Mutating an antibody Fv against a fibronectin type-III domain protein

The target is a fibronectin type-III domain-containing protein from Marinifilum.

Target sequence: MKNHWTIISKYMLLILMVCNFSSCDNDDTKELEVEIILNKVSYLEFYDSERYQFSWDVESEEHHDFKYSLLLGTTGDNLEVKAKNLEQKYYDVKELEVGTTYYWQVEVIHRGITKKSHISVYKVYDVNDNSLR

Starting Fv, with the heavy chain (HC) and light chain (LC) each numbered sequentially: VH: EVQLVESGGGLVQPGGSLRLSCAASGFTFSSYVIHWVRQAPGKGLEWVARIIPSKGSTNYADSVKGRFTISADTSKNTAYLQMNSLRAEDTAVYYCARSDYDSLYLKLDYWGQGTLVTVSS VL: DIQMTQSPSSLSASVGDRVTITCRASQDINNYLAWYQQKPGKAPKLLIYSADTLESGVPSRFSGSGSGTDFTLTISSLQPEDFATYYCQQVQRKSWTFGQGTKVEIK

Predicted complex (target, then binder):
Amino acid sequence: MKNHWTIISKYMLLILMVCNFSSCDNDDTKELEVEIILNKVSYLEFYDSERYQFSWDVESEEHHDFKYSLLLGTTGDNLEVKAKNLEQKYYDVKELEVGTTYYWQVEVIHRGITKKSHISVYKVYDVNDNSLR
Amino acid sequence: EVQLVESGGGLVQPGGSLRLSCAASGFTFSSYVIHWVRQAPGKGLEWVARIIPSKGSTNYADSVKGRFTISADTSKNTAYLQMNSLRAEDTAVYYCARSDYDSLYLKLDYWGQGTLVTVSS
Amino acid sequence: DIQMTQSPSSLSASVGDRVTITCRASQDINNYLAWYQQKPGKAPKLLIYSADTLESGVPSRFSGSGSGTDFTLTISSLQPEDFATYYCQQVQRKSWTFGQGTKVEIK
Repeated sequence: MKNHWTIISKYMLLILMVCNFSSCDNDDTKELEVEIILNKVSYLEFYDSERYQFSWDVESEEHHDFKYSLLLGTTGDNLEVKAKNLEQKYYDVKELEVGTTYYWQVEVIHRGITKKSHISVYKVYDVNDNSLR
Repeated sequence: EVQLVESGGGLVQPGGSLRLSCAASGFTFSSYVIHWVRQAPGKGLEWVARIIPSKGSTNYADSVKGRFTISADTSKNTAYLQMNSLRAEDTAVYYCARSDYDSLYLKLDYWGQGTLVTVSS
Repeated sequence: DIQMTQSPSSLSASVGDRVTITCRASQDINNYLAWYQQKPGKAPKLLIYSADTLESGVPSRFSGSGSGTDFTLTISSLQPEDFATYYCQQVQRKSWTFGQGTKVEIK
């Protein structure tokens, strides 16, 4: 509850600081009025292969048919598009390097207007290492 | 109607061999993974092995590795469990079951009625 | 392999009771968990997959919850046909291991 209220409050303040007039056409483009929540990365052994599921939720006062992009990199300042034009709020990555730290971010898209989440971090653990249990 | 029918169970002496069959019908065999699950008398379920018939990919429980071999014949819609070097603890009802290879919803959604294997002197 | 521990091992209940069965995984399995019902002399029947999703044709009195390591199967109002043994199963790792089972008996 505390984190949810804090996020909503920060988001509402940010909306008020952004130019929300259609005639305000500066480098400060309109942002989507959404809250992007990044979930814990989920590991799965899908039979004879591996999956790392990146998933997210989107909170919005108005219901929209959003599209999504997943950005992924090994440094926090150089994320590349891993998947785009997603309709689902998840994407499975098949190959990640054990012991590597990944930085990831979701971009929400509606009618050409986009918003990026903050960057989250996932370190790929050796699933056979009992020290993580 | 989906059907999985196990056969080939029976009485066998320790150290012996037995081959079980799982005959499938009513669904696209190549779209499914076939599993063997066993249940010793009065005990719980134990996952044994699975095969992806379209790829030939297999996986085994540690308790049976090196002794059991799962295989499939897609032309006959049938999976097999070859059991070698049988032990008393392999005594169980053996079920075959399926999961959808084309789905990320991982579950054993249909099971056969089982075949009894008894390993006894 | 991931160990799955069910609790209790058995319970006695009356028709109409709310029954709760728990399942604990030895490590985080996210929501890759299924529940099965088995009656004596019969094959197991799938009830729930993905921890909380009811299989088609399963009565709505059954529900599942949990993620990570702790999971619960609930029967909101026990019926005569619900006296059975219940198993959880992890499906995150390639060896799809089961819990030891929980027997629900008539009181």

All the structures and binding effects described here are computed, and none has been measured.

Round 1. The mutation is HC leucine 104 to lysine, in CDR-H3, where the leucine rests against target Phe46. The variant is a far better predicted binder and becomes the template, the design on which further mutations are made. HC Lys104 lies against target Tyr90, while HC Ser103 takes over the contact with target Phe46 and hydrogen-bonds to target Gln53. The HC Asp100 backbone also bonds to target Tyr47, although LC Asn30 loses its bond to target Ser42. Lysine can lay its long chain along a ring and leave its charge in water, which probably lets the loop settle across more of the target.

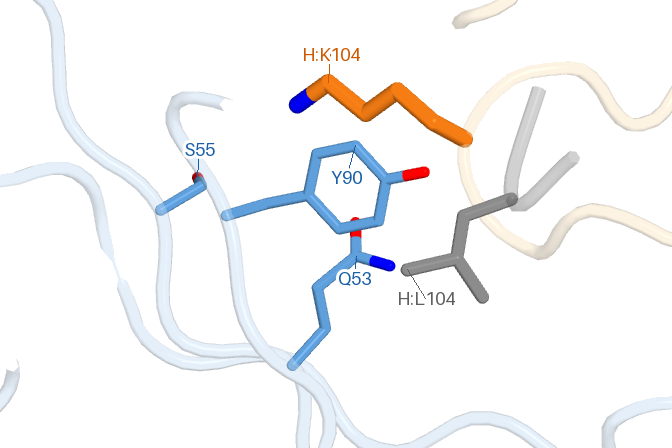
HC leucine 104 to lysine, with the old binder laid onto the new pose, the old side chain gray, the new one orange, and target Gln53, Ser55 and Tyr90 blue. Only one of the repeated predictions is pictured each time, with dashes for its possible hydrogen bonds; the text follows the consensus of the predictions, so the two can differ.

Round 2. Three mutations come together: HC serine 31 to aspartate, LC asparagine 31 to tyrosine and LC tyrosine 32 to histidine. Neither residue 31 has a steady contact, whereas LC Tyr32 hydrogen-bonds to target Ser42 and touches both it and Leu44. The set is predicted to be advantageous, and all three enter the template. LC Tyr31 now reaches target Ser42 and Gln53, bonding to the latter, and the smaller LC His32 keeps the bond to target Ser42 and the contact with Leu44. HC Asp31 stays out of contact. A tyrosine offers both a flat face and a hydroxyl to this polar patch, a plausible source of the gain, though no mutation is tested alone.

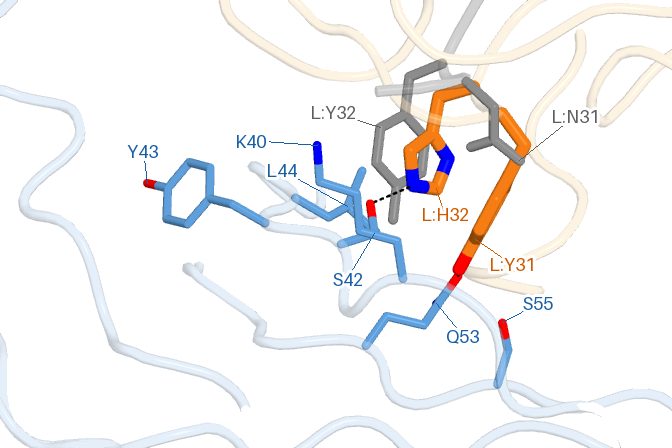
LC asparagine 31 to tyrosine and tyrosine 32 to histidine, near target Ser42, Leu44 and Gln53.

Round 3. HC aspartate 102 goes to arginine, and LC asparagine 30 to proline. The aspartate hydrogen-bonds to target Tyr90, and the asparagine sits against target Ser42. By the score, the pair is far inferior. LC Pro30 still meets target Ser42, but HC Arg102 finds no lasting partner, HC Tyr101 and Ser103 leave target Phe46, and HC Asp100 loses its bond to target Tyr47. A new salt bridge from LC Arg93 to target Glu45 does not compensate. Swapping a short hydrogen-bond acceptor for a long cation may unseat CDR-H3, though the proline could also contribute.

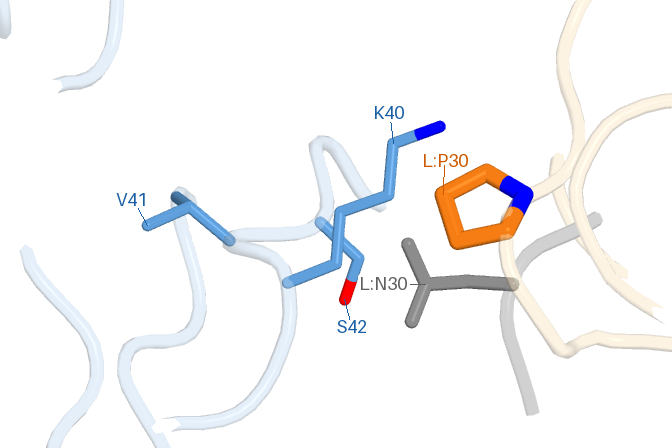
LC asparagine 30 to proline, beside target Lys40, Val41 and Ser42.

Round 4. LC histidine 32 returns to tyrosine, and LC glutamine 92 becomes valine. The histidine contacts target Ser42 and Leu44. The glutamine, in CDR-L3, hydrogen-bonds to the backbone of target Tyr43 and pairs its own backbone with that of target Glu45. The changes are predicted to be severely damaging. The complex cannot be modelled with confidence, so there are no new contacts to read. Valine cannot make a side-chain hydrogen bond, and tyrosine, although accommodated in the starting design, might now be crowded by LC Tyr31.

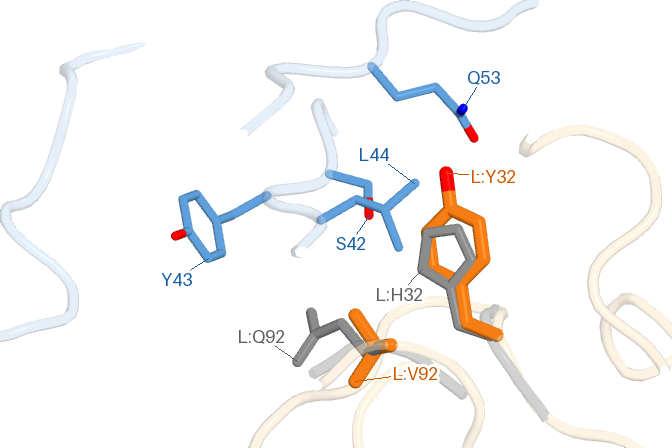
LC histidine 32 to tyrosine and glutamine 92 to valine, laid onto the template's pose near target Ser42, Tyr43 and Leu44.

Round 5. LC histidine 32 to tyrosine is now paired with HC leucine 106 to phenylalanine. The histidine bonds to target Ser42, and the leucine nestles among target Leu44, Phe46 and Tyr47. This is a much poorer predicted binder, again without a reliable pose. Both mutations add bulk near target Leu44, so crowding is a reasonable guess. The tyrosine is common to this round and the previous one, which makes it a suspect without proving it responsible.

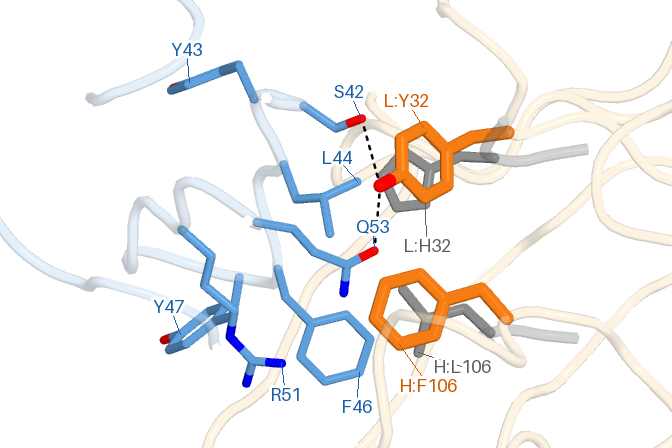
LC histidine 32 to tyrosine and HC leucine 106 to phenylalanine, with target Ser42, Leu44, Phe46 and Tyr47.

Round 6. On the LC, tyrosine 31 goes to leucine, glutamine 92 to phenylalanine and lysine 94 to asparagine. The tyrosine touches target Ser42 and Gln53, the glutamine bonds to the target backbone at Tyr43 and Glu45, and the lysine's backbone bonds to target Glu45. The result is far inferior by the score. Both backbone bonds to target Glu45 survive, but LC Leu31 falls out of contact, and LC Phe92 leans on target Tyr43 and Leu44 without bonding to Tyr43. LC Asp28 also loses its salt bridge to target Lys40. Nonpolar contact seems a poor exchange for well-placed hydrogen bonds here.

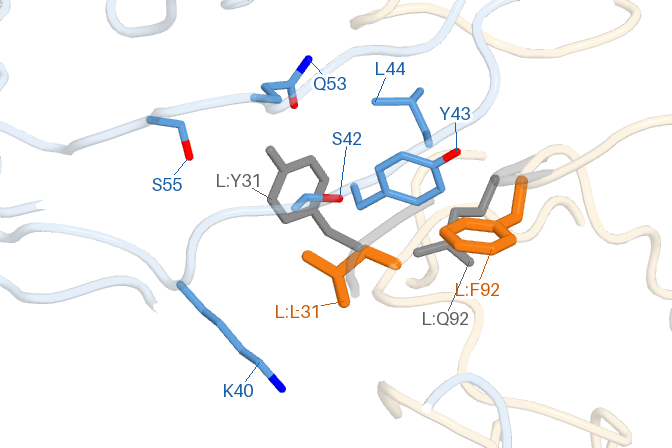
LC tyrosine 31 to leucine and glutamine 92 to phenylalanine, with target Ser42, Tyr43, Leu44 and Gln53.

Round 7. HC lysine 104, which in the template stretches over target Gln53, Ser55 and Tyr90, is mutated to serine. This single change is predicted to be highly damaging. Serine makes a hydrogen bond to target Asp92, but HC Asp100, Asp102 and Ser103 lose contacts with target Tyr47, Tyr90 and Phe46, respectively. Since both leucine and serine do worse than lysine, the position appears to need reach as well as a polar tip, perhaps to hold the whole loop in place.

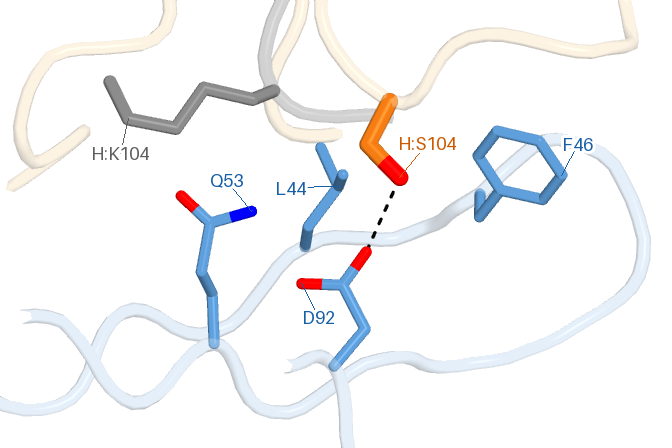
HC lysine 104 to serine, with the old binder laid onto the new pose, near target Phe46, Gln53 and Asp92.

Round 8. The mutations are HC valine 33 to tyrosine and LC aspartate 28 to methionine. The valine touches target Tyr47, and the aspartate forms a salt bridge with target Lys40. Together they give a far poorer predicted binder, whose position on the target is uncertain. A large ring may not fit among the binder residues already surrounding target Tyr47, and methionine cannot replace the charge pair.

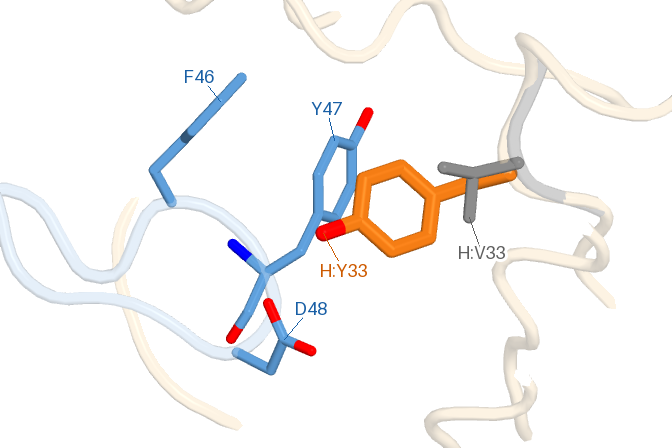
HC valine 33 to tyrosine, laid onto the template's pose beside target Phe46, Tyr47 and Asp48.

Round 9. Within CDR-H3, HC aspartate 100 becomes leucine and HC leucine 106 becomes glycine. The aspartate bonds to target Tyr47 through its backbone, and the leucine contacts target Leu44, Phe46 and Tyr47. The prediction is that the pair is very damaging. HC Leu100 keeps the backbone bond, but HC Gly106 only grazes target Phe46. HC Tyr101 and Ser103 both leave that ring, and the serine's bond to target Gln53 disappears. The loop seems to lose its working shape, and either mutation, or their combination, could be the cause.

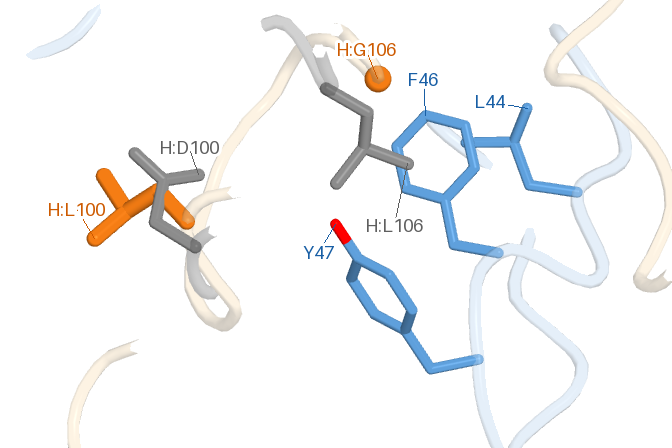
HC aspartate 100 to leucine and leucine 106 to glycine, with target Leu44, Phe46 and Tyr47.

Round 10. HC isoleucine 52 changes to arginine, LC aspartate 28 to glycine and LC arginine 93 to lysine. The isoleucine flanks target Tyr47, the aspartate pairs with target Lys40, and the arginine lies along target Glu45 and Val127. The score puts this variant far below the template. HC Arg52 bonds to target Tyr90 and LC Lys93 forms a salt bridge with target Glu45, while LC Gly28 merely brushes target Asn130. The Fv shifts, breaking the bonds from HC Arg50 and Ser99 to target Tyr47 and the salt bridge from HC Lys55 to target Asp48. The new polar contacts apparently cost more central ones.

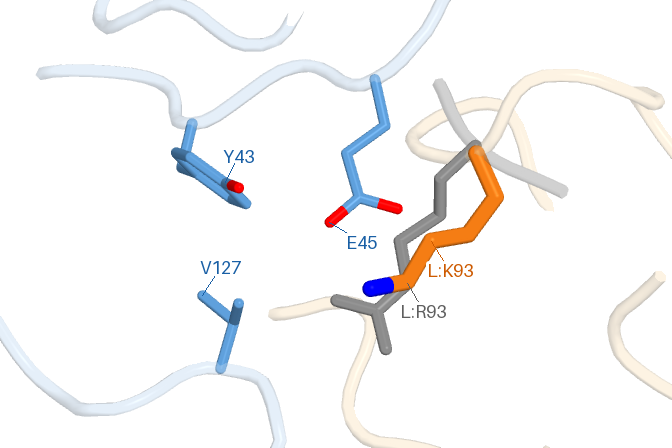
LC arginine 93 to lysine, next to target Tyr43, Glu45 and Val127.

Round 11. HC leucine 106, in contact with target Leu44, Phe46 and Tyr47, is mutated on its own to arginine. The variant is a poorer predicted binder. Arginine still touches target Leu44 and bonds to the backbone of target Glu45, but it no longer meets either ring. HC Arg50 and Asp100 lose their bonds to target Tyr47, and HC Lys55 parts from target Asp48. A bulky charge in this nonpolar spot probably disturbs the contacts around it.

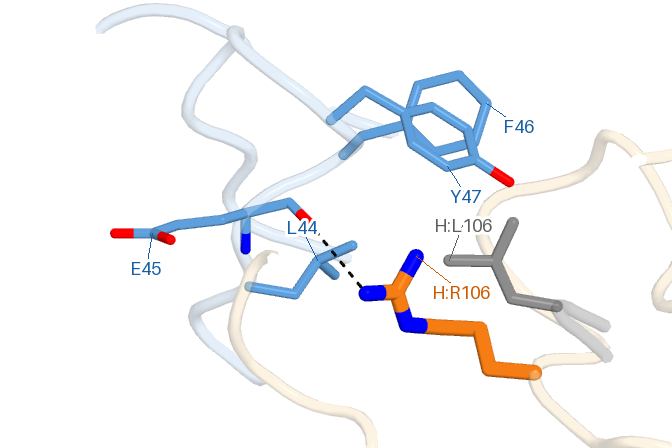
HC leucine 106 to arginine, among target Leu44, Glu45, Phe46 and Tyr47.

Round 12. HC leucine 106 to glycine is combined with LC glutamine 92 to asparagine. The leucine touches target Leu44, Phe46 and Tyr47, and the glutamine bonds to the target backbone at Tyr43 and Glu45. The variant is superior by the score and becomes the template. HC Gly106 has no steady contact, while LC Asn92 keeps both bonds with a shorter side chain. LC Tyr31, His32 and Arg93 gain contacts with target Ser55, Ser42 and Tyr43, respectively. Trimming two side chains may let the LC sit closer, though neither can be credited alone. Glycine also featured in round 9, so that loss points to HC Leu100 or to the glycine's dependence on its surroundings.

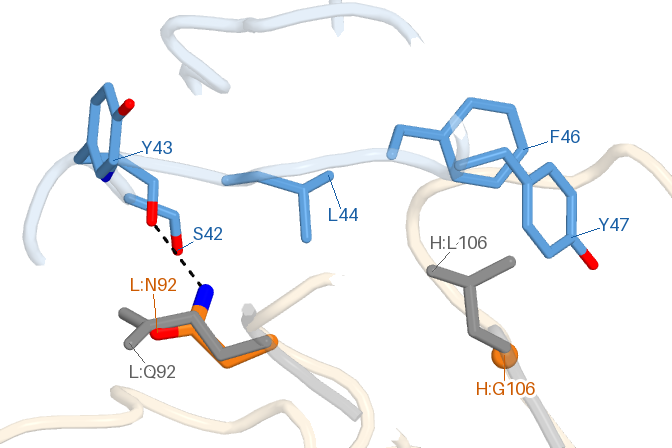
HC leucine 106 to glycine and LC glutamine 92 to asparagine, with target Tyr43, Leu44, Phe46 and Tyr47.

Round 13. LC tyrosine 31 goes to glycine, and LC histidine 32 to phenylalanine. The tyrosine now covers and hydrogen-bonds to target Gln53 and Ser55, and the histidine bonds to target Ser42 and touches Leu44. These mutations are predicted to be damaging. LC Gly31 loses hold of the target, and LC Phe32 rests on target Ser42 and Leu44 without a hydrogen bond. As in round 6, this suggests that the LC needs polar groups to match the strands it faces.

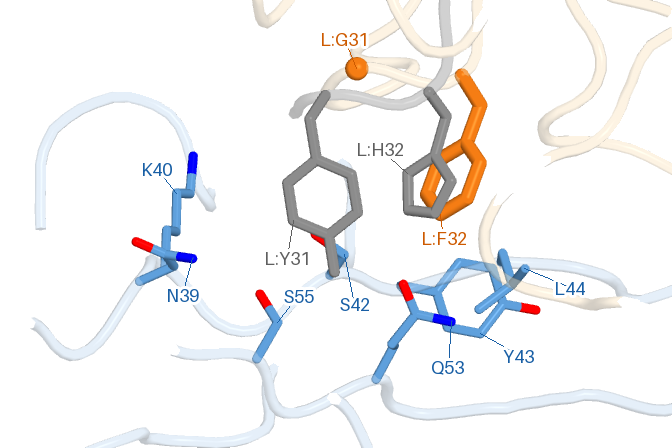
LC tyrosine 31 to glycine and histidine 32 to phenylalanine, with target Ser42, Leu44, Gln53 and Ser55.

Round 14. HC valine 33 becomes isoleucine, LC asparagine 92 becomes arginine and LC lysine 94 becomes histidine. The valine touches target Tyr47, the asparagine bonds to the target backbone at Tyr43 and Glu45, and the lysine bonds to and lies along target Glu45. A much poorer predicted binder results. The mutated positions keep their hydrogen bonds, and HC Ile33 still meets target Tyr47. However, HC Ser57 loses its bond to target Asp48, and LC Tyr31 and Arg93 lose contacts gained in round 12. Added bulk may push the partners apart, but these modest changes do not fully explain so large a drop.

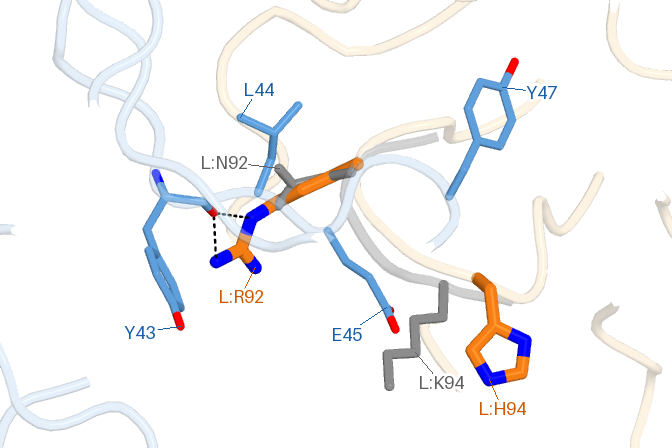
LC asparagine 92 to arginine and lysine 94 to histidine, with target Tyr43, Leu44 and Glu45.

The best design is the template from round 12, a far better predicted binder than the start, with a confidently modelled interface. It carries HC Asp31, Lys104 and Gly106, and LC Tyr31, His32 and Asn92.

Final sequence: VH: EVQLVESGGGLVQPGGSLRLSCAASGFTFSDYVIHWVRQAPGKGLEWVARIIPSKGSTNYADSVKGRFTISADTSKNTAYLQMNSLRAEDTAVYYCARSDYDSKYGKLDYWGQGTLVTVSS VL: DIQMTQSPSSLSASVGDRVTITCRASQDINYHLAWYQQKPGKAPKLLIYSADTLESGVPSRFSGSGSGTDFTLTISSLQPEDFATYYCQQVNRKSWTFGQGTKVEIK

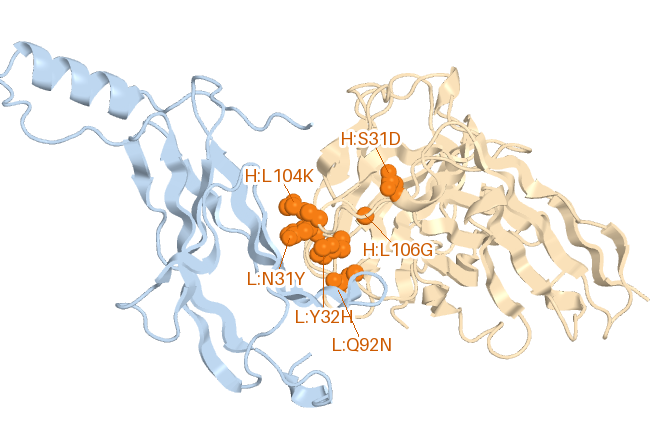
The final complex, with the target pale blue, the binder pale orange and the side chains that differ from the start as orange spheres.

The predictions favor a binder that encloses target Tyr47, here with compact nonpolar side chains at HC 33 and 52, rings at HC 101 and LC 96, and hydrogen bonds from HC Arg50, Ser99 and the Asp100 backbone. They also favor keeping the charge pairs from HC Lys55 to target Asp48 and from LC Asp28 to target Lys40.

The best-supported preference is lysine at HC 104, spanning target Gln53, Ser55 and Tyr90, with HC Asp102 and Ser103 adding hydrogen bonds nearby. On the LC side, the favored designs have polar rings, tyrosine at 31 and histidine at 32, facing target Gln53, Ser55 and Ser42, and a small amide at 92 bonding to the target's strand backbone at Tyr43.

The predictions argue against arginine at HC 106 and, less directly, against extra bulk near target Leu44 and Tyr47 or nonpolar replacements for the LC's hydrogen-bonding residues. They give little reason to chase a new salt bridge or hydrogen bond if it loosens the contacts around target Phe46, Tyr47 and Asp48.